Substitutions in a nanobody modelled against a Shewanella ATP-binding protein

The starting design was a 115-residue nanobody set against a largely helical surface of a Shewanella ATP-binding protein, whose sequence here may represent a single domain. All structures and effects on binding were computed, each outcome reflecting how a structure predictor judged the interface, and none was measured.

Target sequence: MFNLQINLDKSNIDQIQVSNKVNEFLKPHVNEQQTFRIITCIMEVLANLIEHTDDSLKKVILIIHCDTHEVIIDILDDANFTQLTIPDECPDNKETSGRGLWILRQWMDSVNYQPTVSGTHLRLTLNRE

Starting nanobody: QVQLQESGGGLVQAGGSLRLSCAVSGITFSIYMMYWYRQAPGKQRELVAIIILKDFAGYADSAKGRFTISRDNTKNTVYLQMDNLKPEDTAVYYCNARLFARDYWGQGTQVTVSS

Backbone model:
């Protein structure tokens, strides 16, 4: 079992190259198409959190667990006002960010979302086989 | 300050090819996710292709096997090679750069595929 944790906030988000760090972690475990699916979905979620929250968002915790069967991505935030709406269908969309979250349903094997006391918890799962 | 400029659109016969380019300035290009979208008259804007990092690419079903997205981080340019074009590919094609809340769009380039 392999783990990666990345702690993000608005002050460090440009300096931490999330895509590169996740790619280096995934490289020995998954193929390039799986890497594309995971990184694209992570970056779409992070973009949505930053774009659609007010200034209350202070930190985001990205946790990736990888074993022989699956990759599990946990994204936890502390935003006062964030509700992720993950459409089951392609959104009727003038908003590009809604289309980004629809991408989760297309490229992840499971998507689970729940509020927490201080924010939200999103879990994405990709089966390795 | 941030500019995305598409080029390479035009009129082409069905079965033909076009290569779109999008030149980007005012950002650290290599860390942005780069997208191509298109919008046909009277239709919703739809995703065509995404490229992340150097060369990890994904495609909408309508583009798979016919279109290829690529990027040159030394020239700050993203490309869409479109082959075996069909009349239903007629649309304005938009370049989009995204990194977190930073979301920038070009003005679009028209692609018209005649039968």
């Amino acid at each position: 079992m392999f783990n990666l944790q990345i702690n993000l906030d608005k002050s460090n988000i440009d300096q931490i190259q999330v895509s590169n760090k996740v790619n280096e972690f995934l490289k020995p475990h998954v193929n390039e198409q799986q890497t594309f699916r995971i990184i694209t979905c992570i970056m779409e979620v992070l973009a949505n959190l930053i774009e659609h929250t007010d200034d209350s968002l202070k930190k985001v915790i990205l946790i990736i667990h990888c074993d022989t069967h699956e990759v599990i991505i946990d994204i936890l935030d502390d935003a006062n006002f964030t509700q992720l709406t993950i459409p089951d269908e392609c959104p009727d969309n003038k908003e590009t960010s809604g289309r980004g979250l629809w991408i989760l349903r297309q490229w992840m094997d499971s998507v689970n979302y729940q509020p927490t006391v201080s924010g939200t918890h999103l879990r994405l799962t990709l089966n390795r086989e | 300050q941030v500019q995305l400029q598409e080029s390479g659109g035009g009129l082409v016969q069905a079965g033909g090819s076009l290569r779109l380019s999008c030149a980007v300035s005012g950002i650290t290009f290599s860390i942005y996710m780069m997208y191509w979208y298109r919008q046909a008259p009277g239709k919703q804007r739809e995703l065509v292709a995404i490229i992340i990092l150097k060369d990890f690419a994904g495609y909408a079903d309508s583009a798979k096997g016919r279109f290829t997205i690529s990027r040159d981080n030394t020239k700050n340019t993203v490309y869409l090679q479109m082959d075996n074009l069909k009349p239903e590919d007629t649309a304005v094609y938009y370049c989009n750069a995204r990194l977190f809340a930073r979301d920038y769009w070009g003005q679009g380039t028209q692609v018209t595929v005649s039968s």

Residues were numbered sequentially along each chain, not by an antibody scheme. The nanobody's CDR1 lay over target T40 and M43 and hydrogen-bonded to E44, while CDR2 covered target F36, I39, W107 and the surface around N23. CDR3 placed F100 among hydrophobic helix residues and formed salt bridges from R98 to target E44 and E51, and from R102 to target D14. Each mutant was built from, and compared with, the best design so far, termed the template. Substitutions always refer to the nanobody.

F100→I, in CDR3, was predicted to be beneficial. The phenylalanine had rested against target I13, M43, L46 and I50, and isoleucine kept all but I50. Neighbouring A101 also left target I50 and gained a backbone hydrogen bond to target D14. The smaller, still hydrophobic side chain may have let the loop settle more favourably. This mutant became the template.

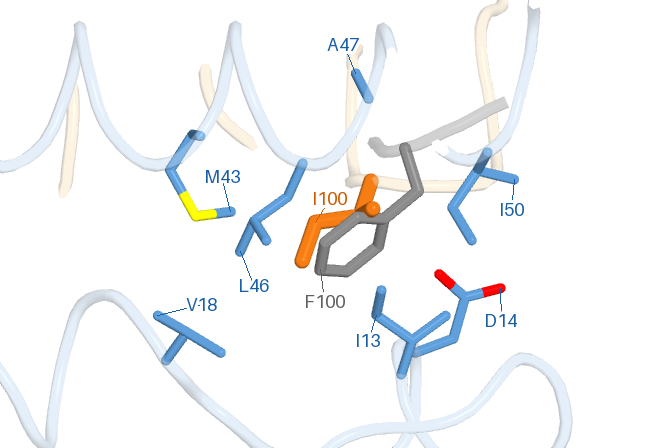
F100→I near target I13, M43, L46 and I50, with the old side chain in gray, the new one in orange and target residues in blue. These views use one predicted model apiece and draw its polar contacts as dashes; the text follows the consensus of the predictions, so the two can differ.

With D55→N, in CDR2, predicted binding was much weaker. The aspartate had made no consistent contact with the target, and the mutant could not be placed reliably, so the contacts left the cost of removing this charge unexplained.

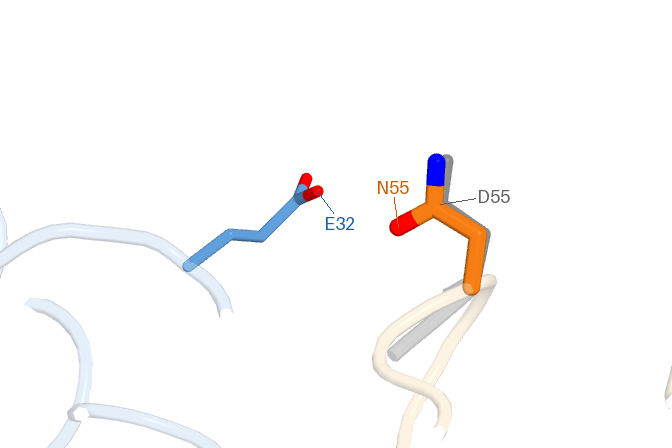
D55→N beside target E32.

The modelled interface improved with Y35→W + F56→L + A57→Q. In CDR1, tryptophan exchanged the tyrosine's hydrogen bond to target E44 for packing against T40 and E44. In CDR2, leucine retained target N23, E32 and T35 but lost F36, which residue 57 only grazed before and after. Nanobody L47 and I52 gained contact with target W107 and T40 respectively, while R98 lost its salt bridge to target E51. Broader nonpolar packing plausibly outweighed the lost polar bonds, although no single substitution could be credited. All three were carried forward.

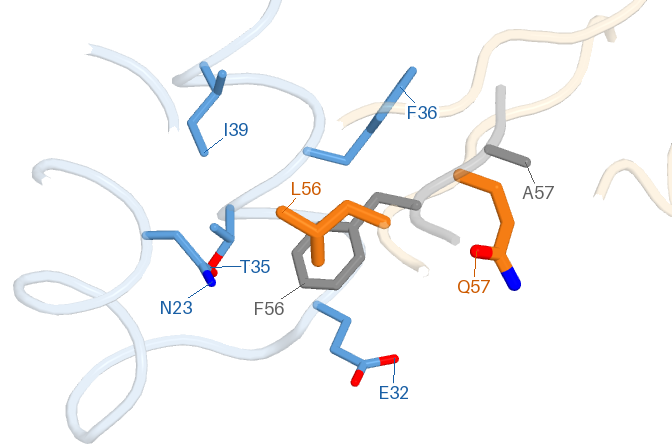
F56→L and A57→Q with target N23, E32, T35, F36 and I39.

W35→Y + G58→A + A101→G was predicted to be strongly deleterious, and no dependable binding pose emerged. The mutant withdrew the tryptophan from target T40 and E44, added a methyl group in CDR2 near target F36, and made the CDR3 backbone more flexible where it bonded to target D14. Any of these could have contributed.

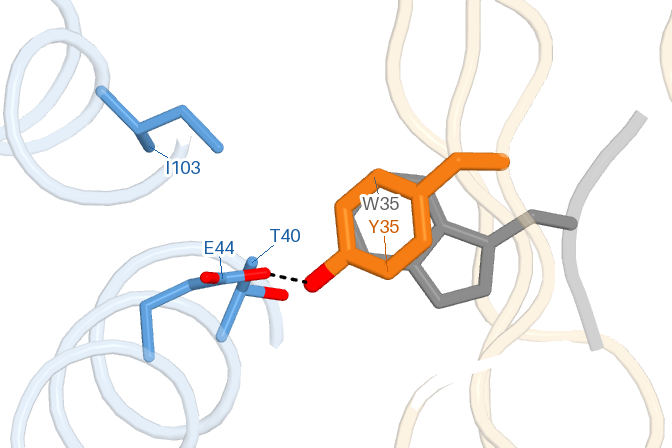
W35→Y with target T40, E44 and I103.

For L53→F + A101→P + R102→T, the modelled interface deteriorated sharply, leaving the nanobody's position uncertain. L53 in CDR2 had lain against target S19 and N23, whereas R102 had only brushed target D14. Proline lacks an amide hydrogen and restricts the backbone, so it may have disrupted the bond from residue 101 to D14, but its effect was not isolated.

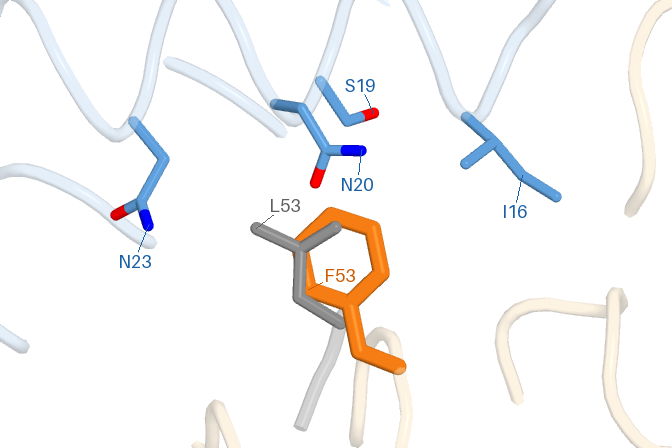
L53→F with target I16, S19, N20 and N23.

Predicted binding was far weaker with Q57→F + R98→Y + A101→V, which gave no credible complex. Tyrosine could not reproduce the salt bridge from R98 to target E44, a likely cost. The mutant also introduced bulk at the edge of target F36 and a branched residue next to target D14, so the cause remained ambiguous.

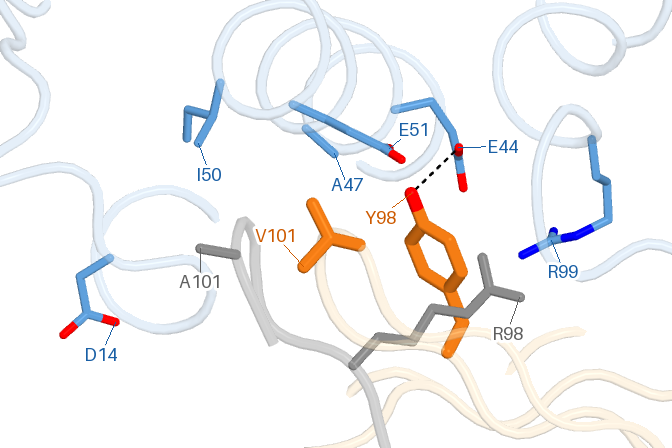
R98→Y and A101→V with target D14, E44, A47, I50, E51 and R99.

G58→D was predicted to be very harmful. This CDR2 glycine had made only glancing contact with target F36, and the mutant had no well-defined pose. A carboxylate may have been poorly accommodated beside that aromatic surface, or the backbone may have needed glycine.

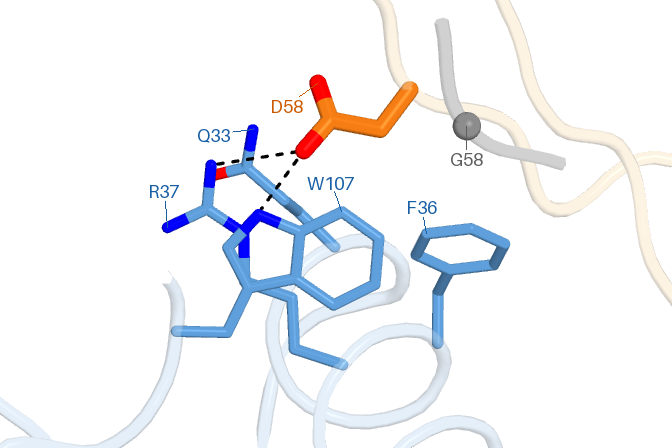
G58→D with target Q33, F36, R37 and W107.

The combination L53→E + L56→N + I100→V greatly weakened predicted binding, and the pose became unreliable. Both CDR2 leucines had packed along the target, L53 at S19 and N23, and L56 at N23, E32 and T35. Making them polar, while shortening the side chain against target I13, M43 and L46, probably reduced nonpolar burial in both loops.

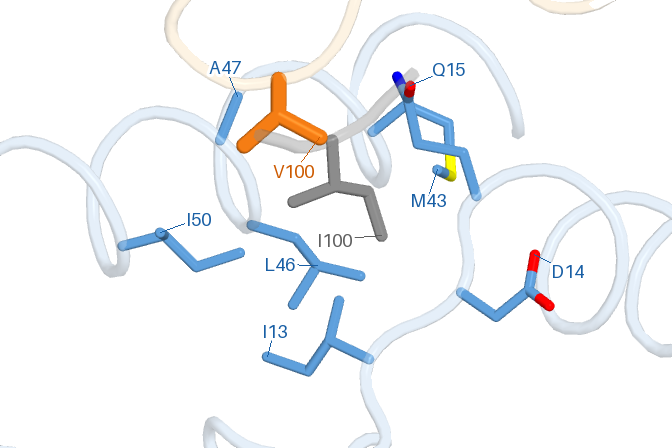
I100→V with target I13, D14, Q15, M43, L46, A47 and I50.

Q57→A + L99→D + R102→A was predicted to be neutral. Residue 57 still skimmed target F36, and residue 102 lost its marginal contact with target D14. In CDR3, L99 had packed against D14, whereas aspartate made only faint contact with target M43 and A47. Nanobody M33 and I52 lost target T40, but D55 no longer lay near the like-charged target E32, so losses and gains may have cancelled. The template was retained.

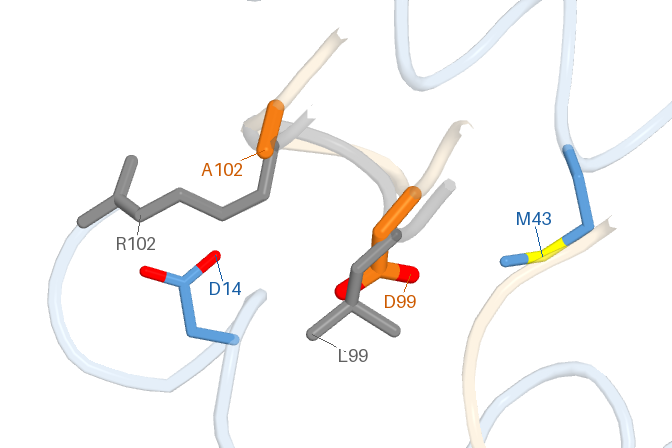
L99→D and R102→A with target D14 and M43.

L53→M + A101→E + D103→E was predicted to be highly deleterious, with no trustworthy placement of the nanobody. Glutamate at 101 put a negative charge where the backbone had bonded to acidic target D14, suggesting repulsion. The loss of L53 from target S19 and N23 could also have mattered, as could lengthening D103, a CDR3 residue only loosely associated with target R99.

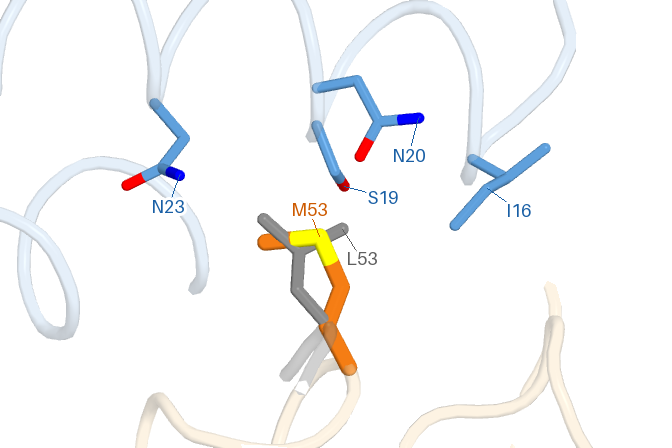
L53→M with target I16, S19, N20 and N23.

Predicted binding was stronger with R98→K. Like the arginine, the CDR3 lysine formed a salt bridge with target E44 and lay near the positive charge of target R99, but it added a hydrogen bond to the backbone of target G98. Its compact ammonium group apparently served both the helix and the nearby loop better than the broad guanidinium group had. This mutant became the template.

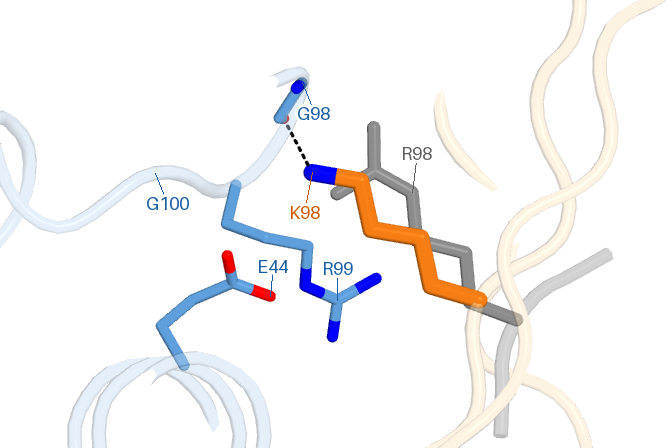
R98→K with target E44, G98, R99 and G100.

The modelled interface deteriorated severely with L56→G + K98→Y + R102→K, and no convincing pose remained. Glycine removed a side chain that by then lay against target E32 and F36, and tyrosine removed the charge paired with target E44. The conservative exchange at 102, which scarcely reached target R99, seemed a less likely cause.

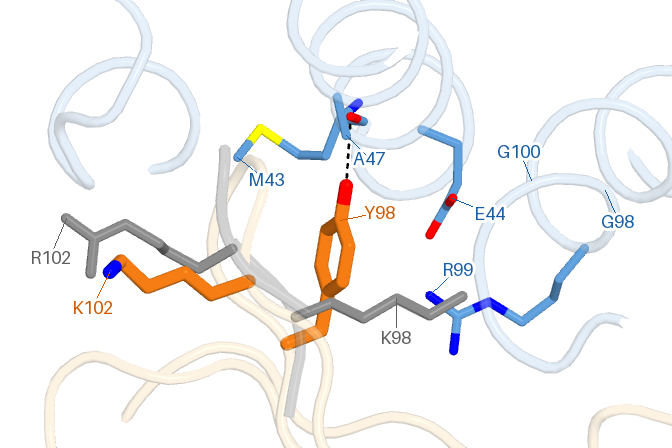
K98→Y and R102→K with target M43, E44, A47, G98, R99 and G100.

On its own, K98→F was predicted to be very harmful, and the nanobody could not be positioned with confidence. Phenylalanine could supply neither the salt bridge to target E44 nor a side-chain hydrogen bond to target G98. Together with both tyrosine-containing mutants at this position, the result suggested that the site needed a positive charge and accommodated rings poorly.

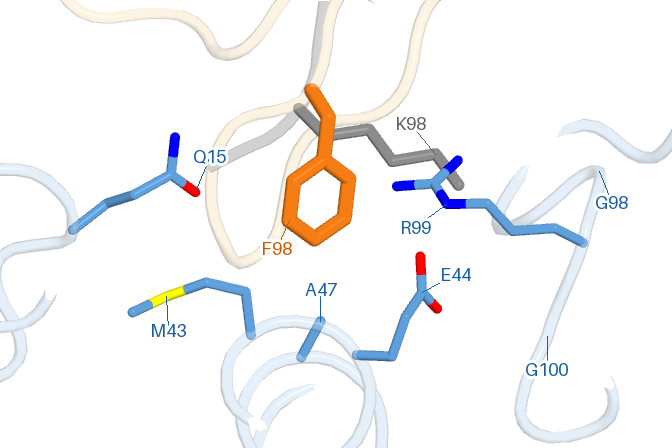
K98→F with target Q15, M43, E44, A47, G98, R99 and G100.

A101→G made predicted binding much weaker. The backbone hydrogen bond to target D14 disappeared, and glycine made only slight contact with target E51. Nanobody L99 and I100 gained contacts with target Q15, but K98 lost its bond to target G98, and R45 and L53 left target N93 and N20 respectively. Alanine probably held CDR3 in a shape that the more flexible glycine did not maintain. This substitution may also have accounted for the earlier loss in the combination that contained it.

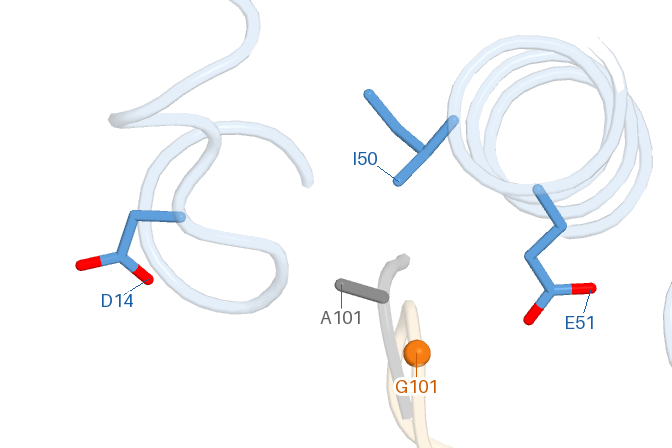
A101→G with target D14, I50 and E51.

L99→N was predicted to be strongly deleterious. In this template the leucine had packed against target D14 and made a backbone hydrogen bond to target R99, whereas the mutant had no reliable pose. Polarity alone was an incomplete explanation, since aspartate had been tolerated here, albeit alongside other substitutions in an earlier template.

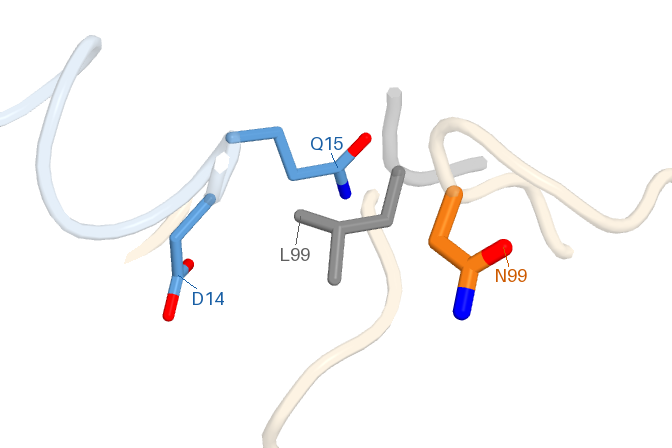
L99→N with target D14 and Q15.

With L99→H the modelled interface deteriorated, though less severely. Histidine kept the packing against target D14 but not the backbone bond to target R99. Nanobody A101 lost its bond to D14, and framework Y37 left target C90. New contacts from I31 to target Q17 and from A101 to target I50 evidently did not compensate.

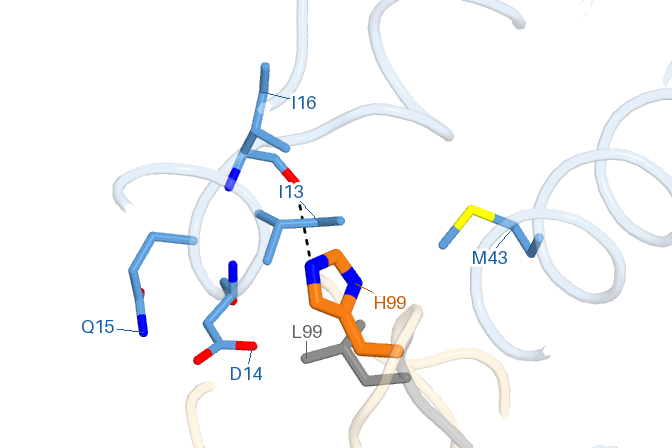
L99→H with target I13, D14, Q15, I16 and M43.

I52→K + L56→T + I100→V was predicted to be highly harmful, and the binding mode was left unresolved. Lysine brought a charge to a CDR2 position that had nestled against target F36, I39 and T40, where burial would probably be costly. Threonine and valine also shortened side chains facing target E32 and F36, and target I13, M43 and L46, respectively, so responsibility could not be assigned.

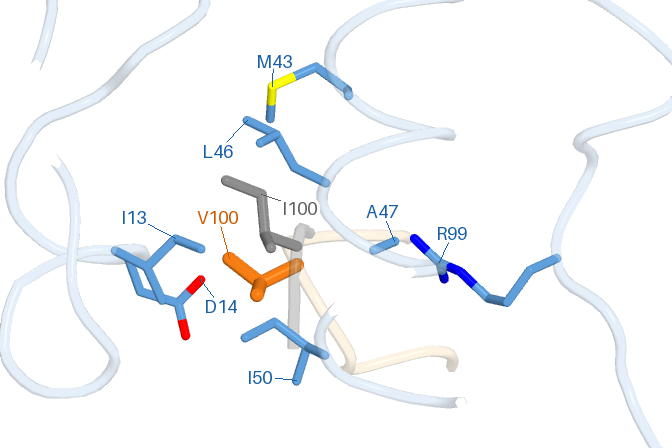
I100→V, laid onto the template's pose, with target I13, D14, M43, L46, A47, I50 and R99.

L99→I greatly weakened predicted binding. Isoleucine packed against target Q15 instead of D14 and lacked the backbone bond to target R99, while framework R45 lost target N93. Because the two side chains are isomers, the result pointed to shape, with branching near the backbone perhaps altering the course of CDR3.

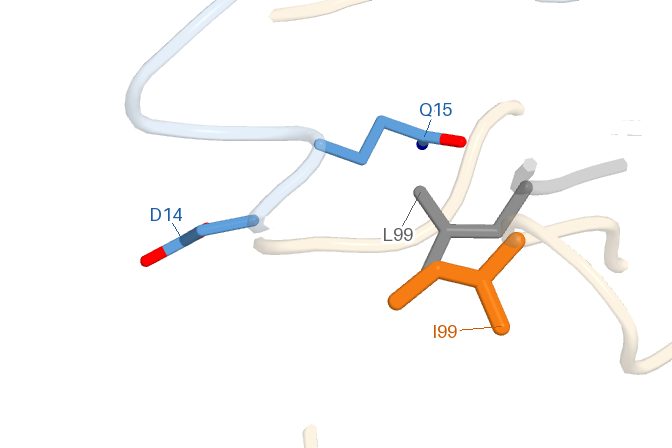
L99→I with target D14 and Q15.

The best design overall carried Y35→W + F56→L + A57→Q + R98→K + F100→I. Its predicted binding was much stronger than that of the starting design, although the interface was modelled with only moderate confidence.

Final nanobody: QVQLQESGGGLVQAGGSLRLSCAVSGITFSIYMMWWYRQAPGKQRELVAIIILKDLQGYADSAKGRFTISRDNTKNTVYLQMDNLKPEDTAVYYCNAKLIARDYWGQGTQVTVSS

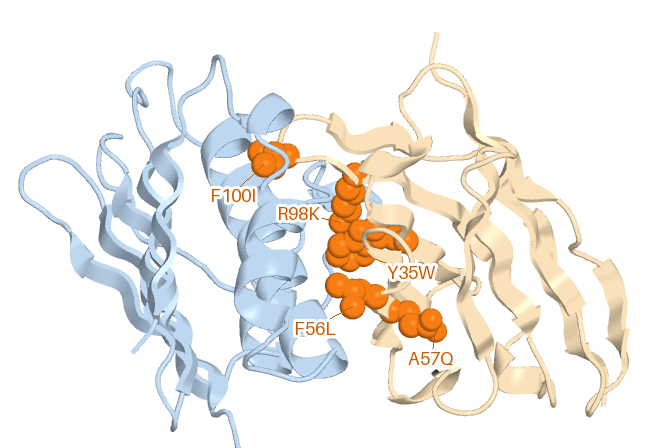
The final complex, with the target in pale blue, the nanobody in pale orange and the side chains that differ from the start as orange spheres.

For this target, the predictions favoured nonpolar coverage of the helices, joined to precise polar contacts from CDR3. Nanobody position 100 was better served by isoleucine than phenylalanine against target I13, M43 and L46. Position 98 called for a positive charge, preferably lysine, reaching both target E44 and the G98 backbone. Leucine at 99 and alanine at 101 supported backbone bonds to target R99 and D14. The favoured design also spread W35, L47, I50, I52, L53 and L56 across the target from N23 and F36 to T40 and W107, although their individual contributions were not isolated. The predictions argued against an aromatic residue at 98, glycine at 101, asparagine, histidine or isoleucine at 99, and, less directly, polar replacements for the hydrophobic CDR2 residues. They also favoured keeping D55 and G58, where substitution was costly despite little direct contact with the target.